The binder covered a surface where helices, strands and loops meet on a pyridoxamine 5'-phosphate oxidase-like protein from Cellulomonadaceae, or possibly one domain of it. The design was a helical minibinder of 74 residues. All structures and changes in binding described here are computational predictions, not experimental observations.

Target sequence: MDTVTTDPLTLLATQEVGRLAVSAAGVVDIFPVNFVLDAGDVVIGTTEGSKLVELTINERVAFECDSWDETDAWSVVVKGRARRLTHDDEIARAENLGLRTWSDAPTTVWLRLTPEVVSGRHLER

Starting binder sequence: SKFNKRFKEQLKRKIRNFLDMIKDMKSPEAKELKAEMQEFIDDVEGADDSDENVNEAALQFMELKKKYYALMAQ

Structure prediction before any mutation:
């Protein structure tokens, strides 16, 4: 599996679900999340009161997304900081990004992951 | 690169699937989106597989995907 030469964030354009890893008090949790890219950041929609929201306010996190089909496999890891969006202009921007969710639950909380380290790997058949 | 070429093929395949899902929709918004999706396919087929063109295709794909989901939500 080789390191990608295209900006690894570009590969995320085709995906709607990734995994967000968070750490609190030495315990690591992983949450499947719906996401969309915006200006190089990973924007995540979720619901108020979720454990994810409690753990991610101004915290270092890791985000992972991958794809596997008949001819190609790739993975992208994004390490950085996630924050909850609280200003109306930021929330309005997030609401217009076209987040796709697989659940009927409304998106009531937005998180924004600002990348610090991005790595990508791929395998070609 | 072979990866870049295959990623462009994935983008085109996903757009073709969107086109199939909305093929019978007749609203002005749907007609315009179908035309934009076909133009995207043609543009990606005509462009080389450089990193720059792949990045541009991905940005355009995200805009089309956003419009598609907005249309399907109506």
């Amino acid at each position: 599996m080789d390191t990608v030469t295209t900006d690894p964030l570009t590969l995320l354009a085709t995906q709607e679900v990734g995994r967000l890893a968070v750490s609190a008090a030495g315990v690591v949790d992983i949450f499947p999340v719906n996401f969309v890219l915006d200006a190089g950041d990973v924007v995540i929609g979720t619901t108020e009161g979720s454990k994810l929201v409690e753990l991610t306010i101004n915290e270092r996190v890791a985000f992972e997304c991958d794809s596997w089909d008949e001819t190609d496999a790739w993975s992208v890891v994004v390490k950085g900081r996630a924050r909850r969006l609280t200003h109306d202009d930021e929330i309005a921007r997030a609401e217009n990004l076209g987040l796709r969710t697989w659940s009927d639950a409304p998106t009531t909380v937005w998180l924004r992951l600002t990348p610090e380290v991005v790595s990508g790997r791929h395998l070609e058949r | 690169s072979k990866f870049n070429k295959r990623f462009k093929e994935q983008l085109k395949r996903k757009i073709r699937n969107f086109l199939d899902m909305i093929k019978d929709m007749k609203s002005p918004e749907a007609k315009e989106l179908k035309a934009e999706m076909q133009e995207f396919i043609d543009d990606v087929e005509g462009a080389d597989d450089s990193d720059e063109n792949v990045n541009e295709a991905a940005l355009q794909f995200m805009e089309l995907k956003k419009k598609y989901y907005a249309l399907m939500a109506q």

At the start, the binder's first helix ran from target Trp74, His122 and the acidic Asp69 and Asp72 to the short target helix bearing Thr10, Leu11, Ala13 and Thr14. Its third helix crossed that same short helix and extended toward target Leu37 and Leu97. Each variant carried changes to the binder and was compared with the working design, the best so far, which began as the starting sequence.

The first variant changed Asn55 to Ser and Lys66 to Ile, both in the third helix. Asn55 had hydrogen-bonded to target Thr10, while Lys66 had bonded to the backbone of target Asn96 and rested against Leu97. The variant scored far below the working design and was dropped. It could not be placed reliably on the target, perhaps because serine has a shorter reach and isoleucine has no side-chain hydrogen-bond donor.

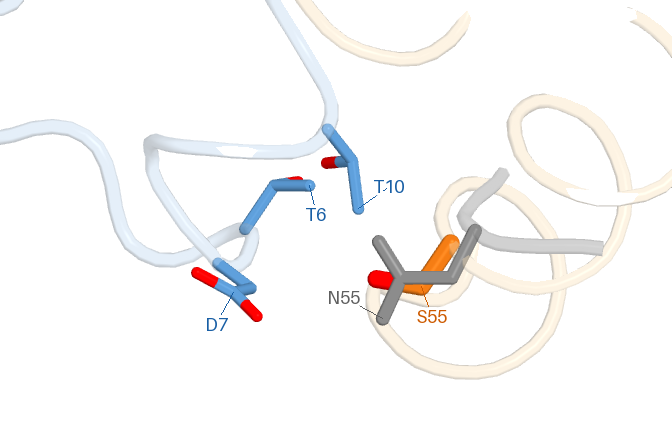
Asn55 to Ser near target Thr6, Asp7 and Thr10, with the old side chain gray, the new one orange and target residues blue. Only one of the repeated predictions is pictured each time, with dashes for its possible hydrogen bonds; the discussion ignores those that don't recur across predictions.

Next, Arg6 to His was paired with Lys65 to Gln. Arg6 had formed a salt bridge with target Asp72, and Lys65 one with target Glu16, and both had also bonded to the target backbone. This pair came out far behind in the prediction, with no dependable binding arrangement. Removing positive charge opposite acidic residues was a plausible cause.

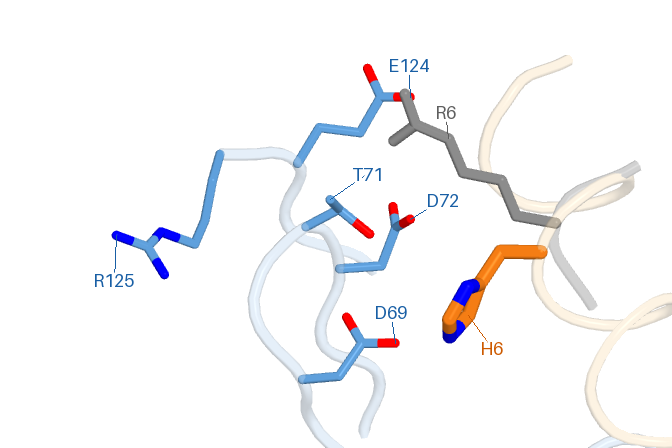
Arg6 to His near target Asp69, Thr71 and Asp72.

Lys2 to Ala and Phe3 to His altered the beginning of the first helix. Lys2 had only grazed target Glu124, whereas Phe3 had packed against target Leu11, Trp74 and His122 and bonded to Glu124 through its backbone. The variant scored above the working design and replaced it. Ala2 had no stable partner and His3 kept only the His122 contact, but binder Gln10 gained hydrogen bonds to target Thr14, Ser67 and Asp69. Any benefit may therefore have been indirect.

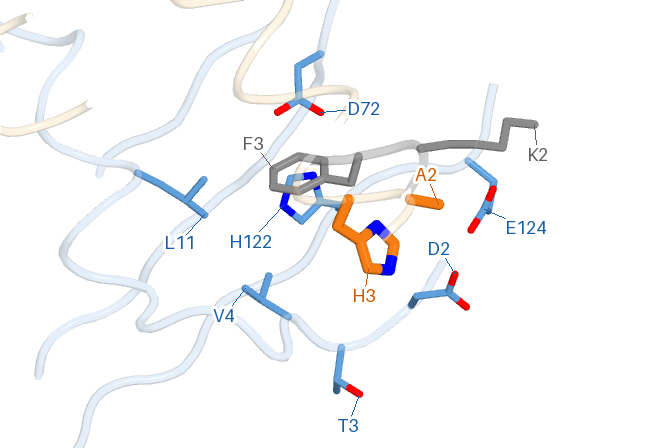
Phe3 to His and Lys2 to Ala near target Leu11, Asp72, His122 and Glu124.

In the third helix, Glu63 to Ala was combined with Lys65 to Tyr. Glu63 had no lasting target contact, and Lys65 had bridged to target Glu16 and bonded to the backbone of Ala13 and Gln15. The prediction put this variant far ahead, and both changes were kept. Tyr65 packed against target Ala13, Val36 and Leu37 and hydrogen-bonded to the Leu37 backbone, while Ala63 made no contact. The binder shifted, bringing its Ser1 and Ala2 to target Glu124 and costing its Gln10 the bonds to target Thr14 and Asp69. A ring that covers nonpolar surface and ends in a hydroxyl probably suited this site, although removal of the Glu63 charge may have contributed.

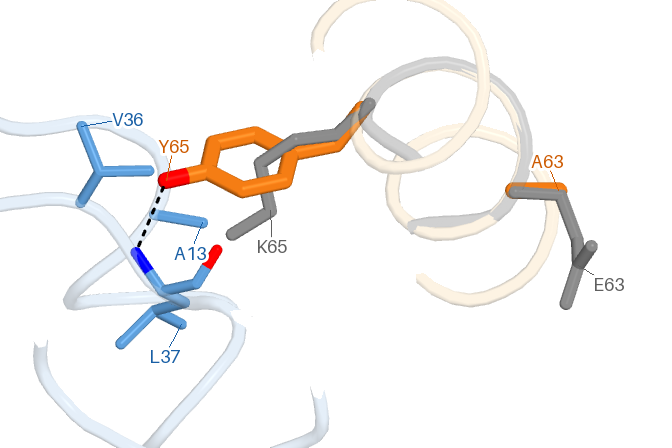
Lys65 to Tyr and Glu63 to Ala with target Ala13, Val36 and Leu37, the old binder laid onto the new pose.

Met62 to Thr and Tyr65 to Leu followed. Met62 had lain against target Thr10 and Ala13, beside the contacts of Tyr65 with target Ala13, Val36 and Leu37. The result was far below the working design, and its position on the target was uncertain. Both replacements were smaller, and leucine could not supply the hydroxyl, so the nonpolar patch was probably less well covered.

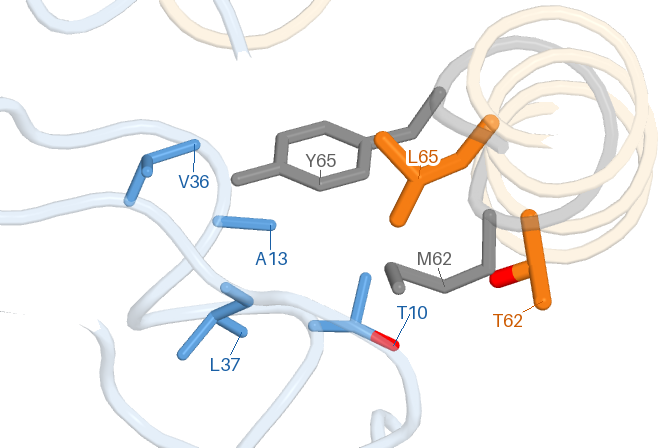
Tyr65 to Leu and Met62 to Thr near target Thr10, Ala13, Val36 and Leu37.

Further along that helix, a variant changed Tyr68 to Lys and Tyr69 to Asn. Tyr68 had no regular partner, and Tyr69 had packed against target Val36 and Leu97. It came out ahead and became the working design. Lys68 bonded to the backbone of target Leu97, while Asn69 bonded to target Asp38 and the Leu37 backbone and still touched Leu97. Binder Met72 and Ala73 settled against target Leu97 and Arg93, respectively, though Ala73 lost a bond to target Asn96. Hydrogen-bond donors appeared to suit this edge of the site better than the bulky rings had.

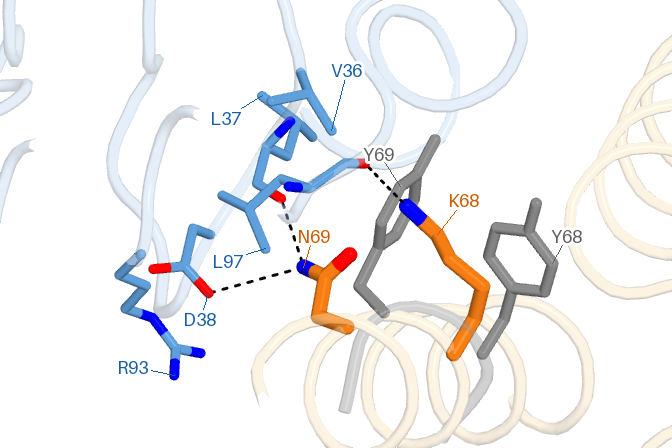
Tyr69 to Asn and Tyr68 to Lys near target Val36, Leu37, Asp38, Arg93 and Leu97.

Phe7 to Leu was then tried with Asn55 to Gln. Phe7 had packed against target Thr10, Leu11 and Thr14, while Asn55 by now only brushed target Thr5. The variant scored about level with the working design, which was retained. Leu7 packed against target Thr6 and Leu11, and Gln55 remained marginal, suggesting that position 7 did not strictly need an aromatic ring.

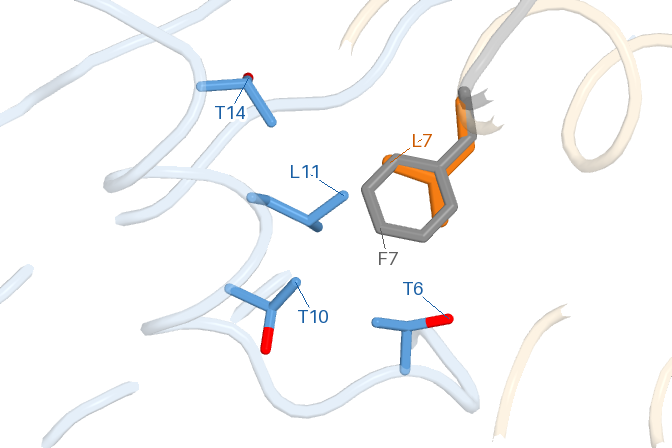
Phe7 to Leu near target Thr6, Thr10, Leu11 and Thr14.

Another variant combined Phe7 to His with Tyr65 to Met, replacing the rings that lay against target Leu11 and Val36, respectively. It fell far behind in the prediction and had no well-defined placement. Histidine put a polar ring on a largely nonpolar spot, and methionine lacked tyrosine's flat face and hydroxyl; either could have been responsible.

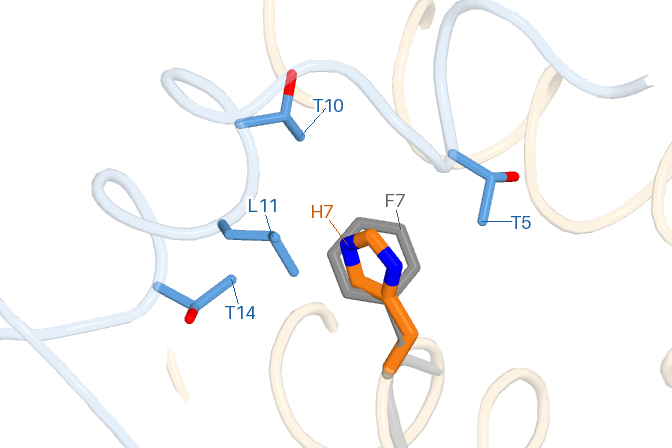
Phe7 to His near target Thr10, Leu11 and Thr14, the variant laid onto the earlier design's pose.

Leu59 to Val accompanied Lys68 to Arg. Leu59 had made no persistent contact, and Lys68 had bonded to the backbone of target Leu97. The predicted outcome was essentially unchanged, and neither change was adopted. Arg68 made the same bond, so either long, basic side chain seemed adequate. Val59 stayed out of the interface, and binder Met72 lost its contact with target Leu97.

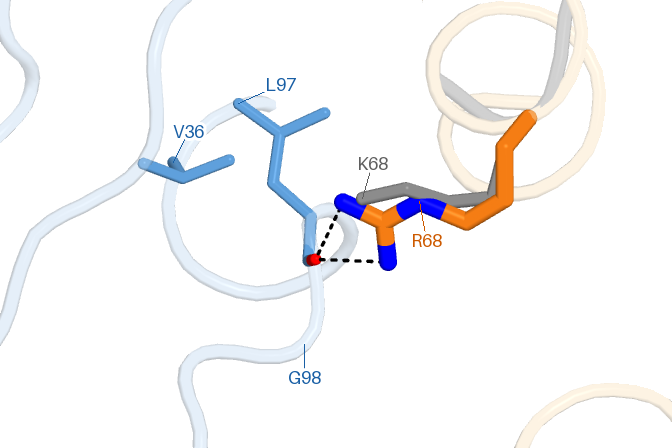
Lys68 to Arg near target Val36, Leu97 and Gly98.

Ala2 to Ser and Phe61 to Leu involved both helices. Ala2 had touched target Thr71 and bonded through its backbone to Glu124, while Phe61 had packed against target Thr10 and Ala13. The pair scored far below the working design, with no trustworthy binding geometry. Leucine may have covered the target helix less fully, though an effect of the more polar Ser2 could not be excluded.

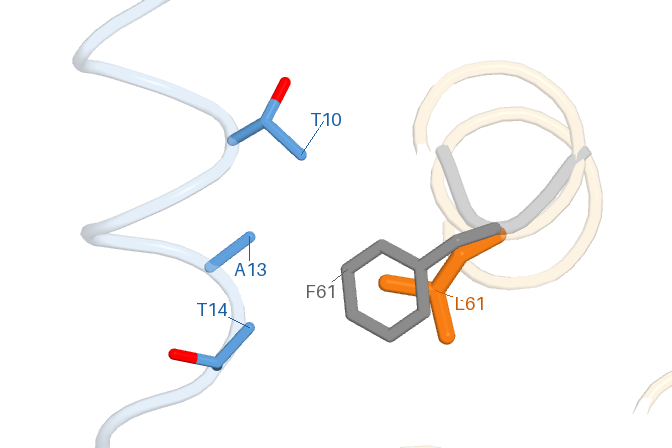
Phe61 to Leu near target Thr10, Ala13 and Thr14, the variant laid onto the earlier design's pose.

At opposite ends of the binder, Ser1 to Asp was paired with Met72 to Gln. Ser1 had hydrogen-bonded to target Glu124, and Met72 had rested on target Leu97. This variant came out far behind. Neither new residue held a contact, binder Ala2 and His3 lost their backbone bonds to target Glu124, and His3 left target Trp74. Asp1 was probably repelled by the glutamate, and polar glutamine may have been a poorer partner for leucine.

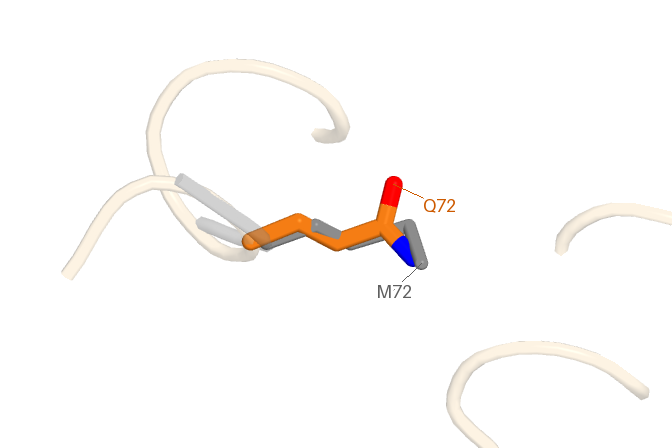
Met72 to Gln, the old binder laid onto the new pose, with no target residue close enough to be drawn.

His3 to Arg was tested alongside Tyr65 to Gln. His3 had by now packed among target Asp72, Trp74, His122 and Glu124, bonding to both acids, and Tyr65 had occupied the patch around target Val36. The prediction placed the variant far below the working design. Arg3 touched only target His122, and Gln65 merely skimmed target Ala13 and Glu16. Binder Arg6 and Asn69 lost bonds to the target backbone, and Met72 left target Leu97. Exchanging rings for flexible polar chains apparently loosened both helices.

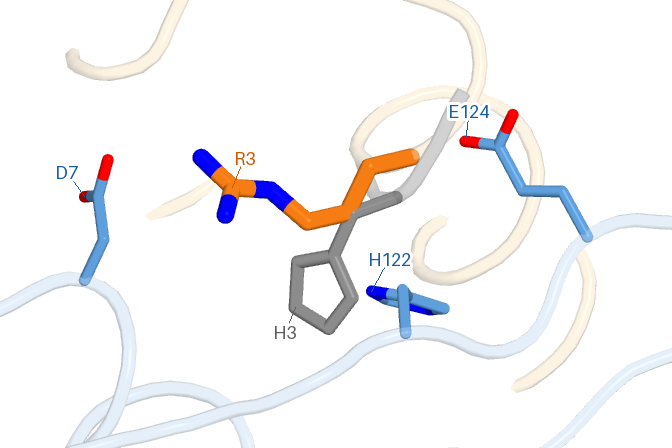
His3 to Arg near target Asp7, His122 and Glu124, the old binder laid onto the new pose.

Phe7 to Met was next combined with Tyr65 to Met, removing the rings on target Leu11 and Val36 once more. The variant scored far below the working design and could not be positioned with confidence. Because leucine had been tolerated at position 7 and every variant that removed Tyr65 had fared badly, loss of the tyrosine was the likelier cause, though it was not tested alone.

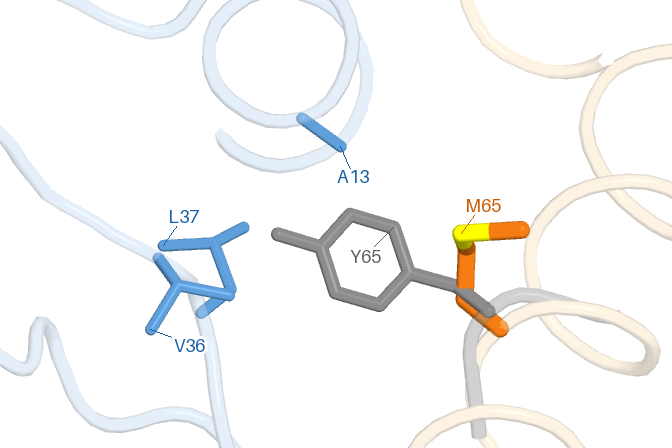
Tyr65 to Met near target Ala13, Val36 and Leu37, the variant laid onto the earlier design's pose.

Arg13 to Lys and Asn17 to Ser lay later in the first helix. Arg13 had bridged to target Glu16 and bonded to the Thr14 backbone, while Asn17 had touched target Arg100. The variant came out roughly even and was not carried forward. Neither replacement kept a stable contact, which suggested that these peripheral interactions added little.

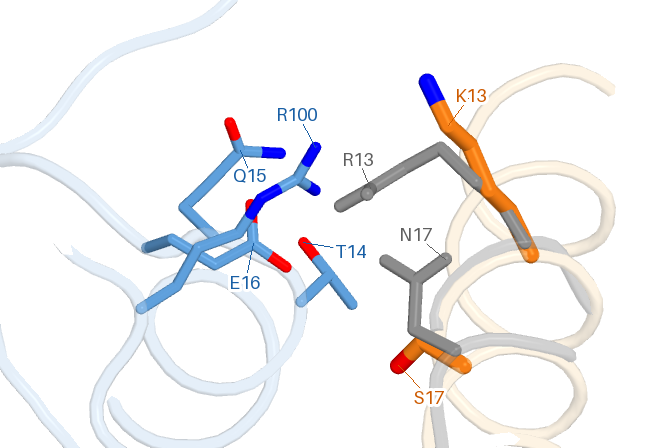
Arg13 to Lys and Asn17 to Ser near target Thr14, Gln15, Glu16 and Arg100.

A further variant changed Lys14 to Leu and Ala73 to Ile. Lys14 had packed against target Thr14, bonded to the Gln15 backbone and formed a salt bridge with Glu16, while Ala73 had touched target Arg93. It came out far behind, with no clear mode of binding. Leucine could make neither polar interaction, and the larger isoleucine may have crowded the end of the third helix.

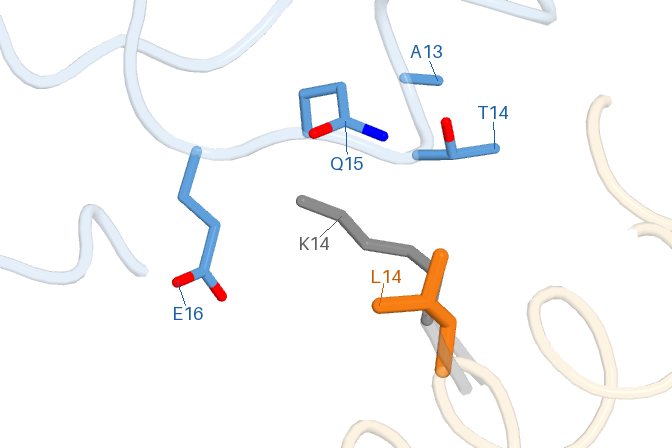
Lys14 to Leu near target Ala13, Thr14, Gln15 and Glu16.

His3 to Phe, restoring the original residue, was paired with Leu59 to Phe. His3 had bonded to target Asp72 and packed against Trp74 and His122, whereas Leu59 lay outside the interface. The two designs scored about the same, and the working design stayed. Phe3 kept the packing and the backbone bond to target Glu124 and added Leu11, but it and binder Arg6 each lost a hydrogen bond to target Asp72. Phe59 made no contact. Either ring thus seemed to fit position 3.

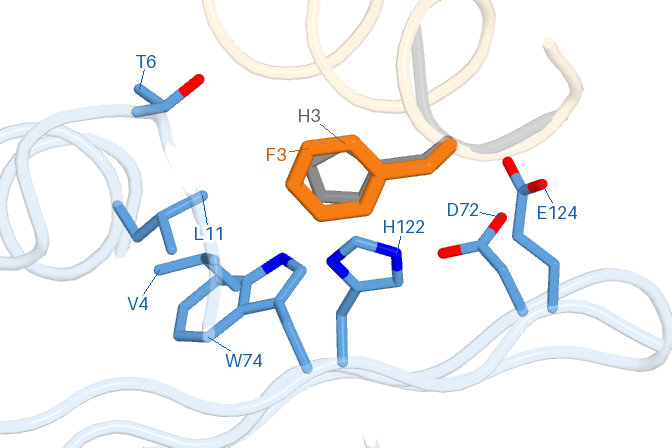
His3 to Phe near target Leu11, Asp72, Trp74, His122 and Glu124.

Arg6 to Ile was combined with Lys14 to Asp. Arg6 had lain along target Ser67 and Trp68 and formed salt bridges with Asp69 and Asp72, while Lys14 had paired with target Glu16. This variant scored far below the working design, and no reliable complex emerged. The likely reason was electrostatic, since isoleucine left the target aspartates without their partner and Asp14 set a negative charge near Glu16.

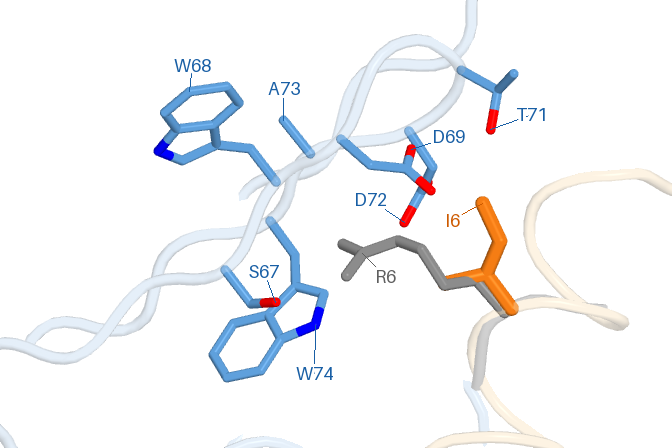
Arg6 to Ile near target Ser67, Trp68, Asp69 and Asp72, the variant laid onto the earlier design's pose.

The best design overall carried Lys2 to Ala, Phe3 to His, Glu63 to Ala, Lys65 to Tyr, Tyr68 to Lys and Tyr69 to Asn. It scored far above the starting design, and its interface was predicted with confidence.

Final binder sequence: SAHNKRFKEQLKRKIRNFLDMIKDMKSPEAKELKAEMQEFIDDVEGADDSDENVNEAALQFMALYKKKNALMAQ

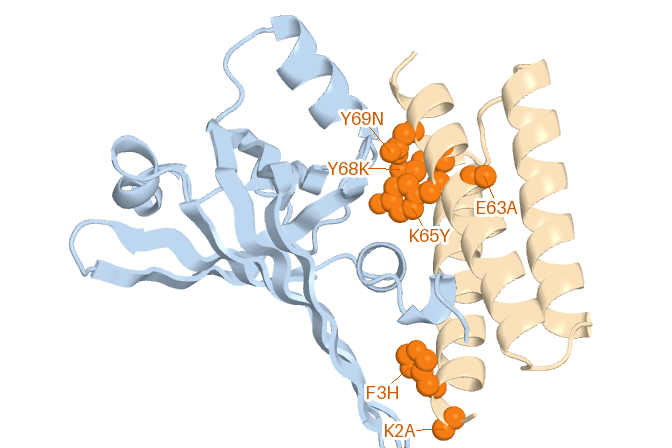
The final complex, with the target pale blue, the binder pale orange and the side chains that differ from the start as orange spheres.

Because changes came in pairs, the preferences at single positions remained inferences. In the third helix, the predictions favored tyrosine at position 65, covering target Ala13, Val36 and Leu37 and bonding to the Leu37 backbone, with large nonpolar side chains at 61 and 62 against target Thr10 and Ala13. Beyond these, they favored lysine or arginine at 68, asparagine at 69 and methionine at 72, around target Leu37, Asp38 and Leu97.

In the first helix, the predictions favored histidine or phenylalanine at position 3 beside target Trp74 and His122, and phenylalanine or leucine at 7 on target Leu11. They also favored arginine at 6 facing target Asp69 and Asp72, and lysine at 14 facing target Glu16, while binder positions 13, 17 and 59 appeared tolerant. The changes to avoid, by these predictions, were replacing Tyr65, shrinking Phe61 or Met62, removing the positive charge at 6 or 14, and placing acidic side chains opposite target Glu16 or Glu124.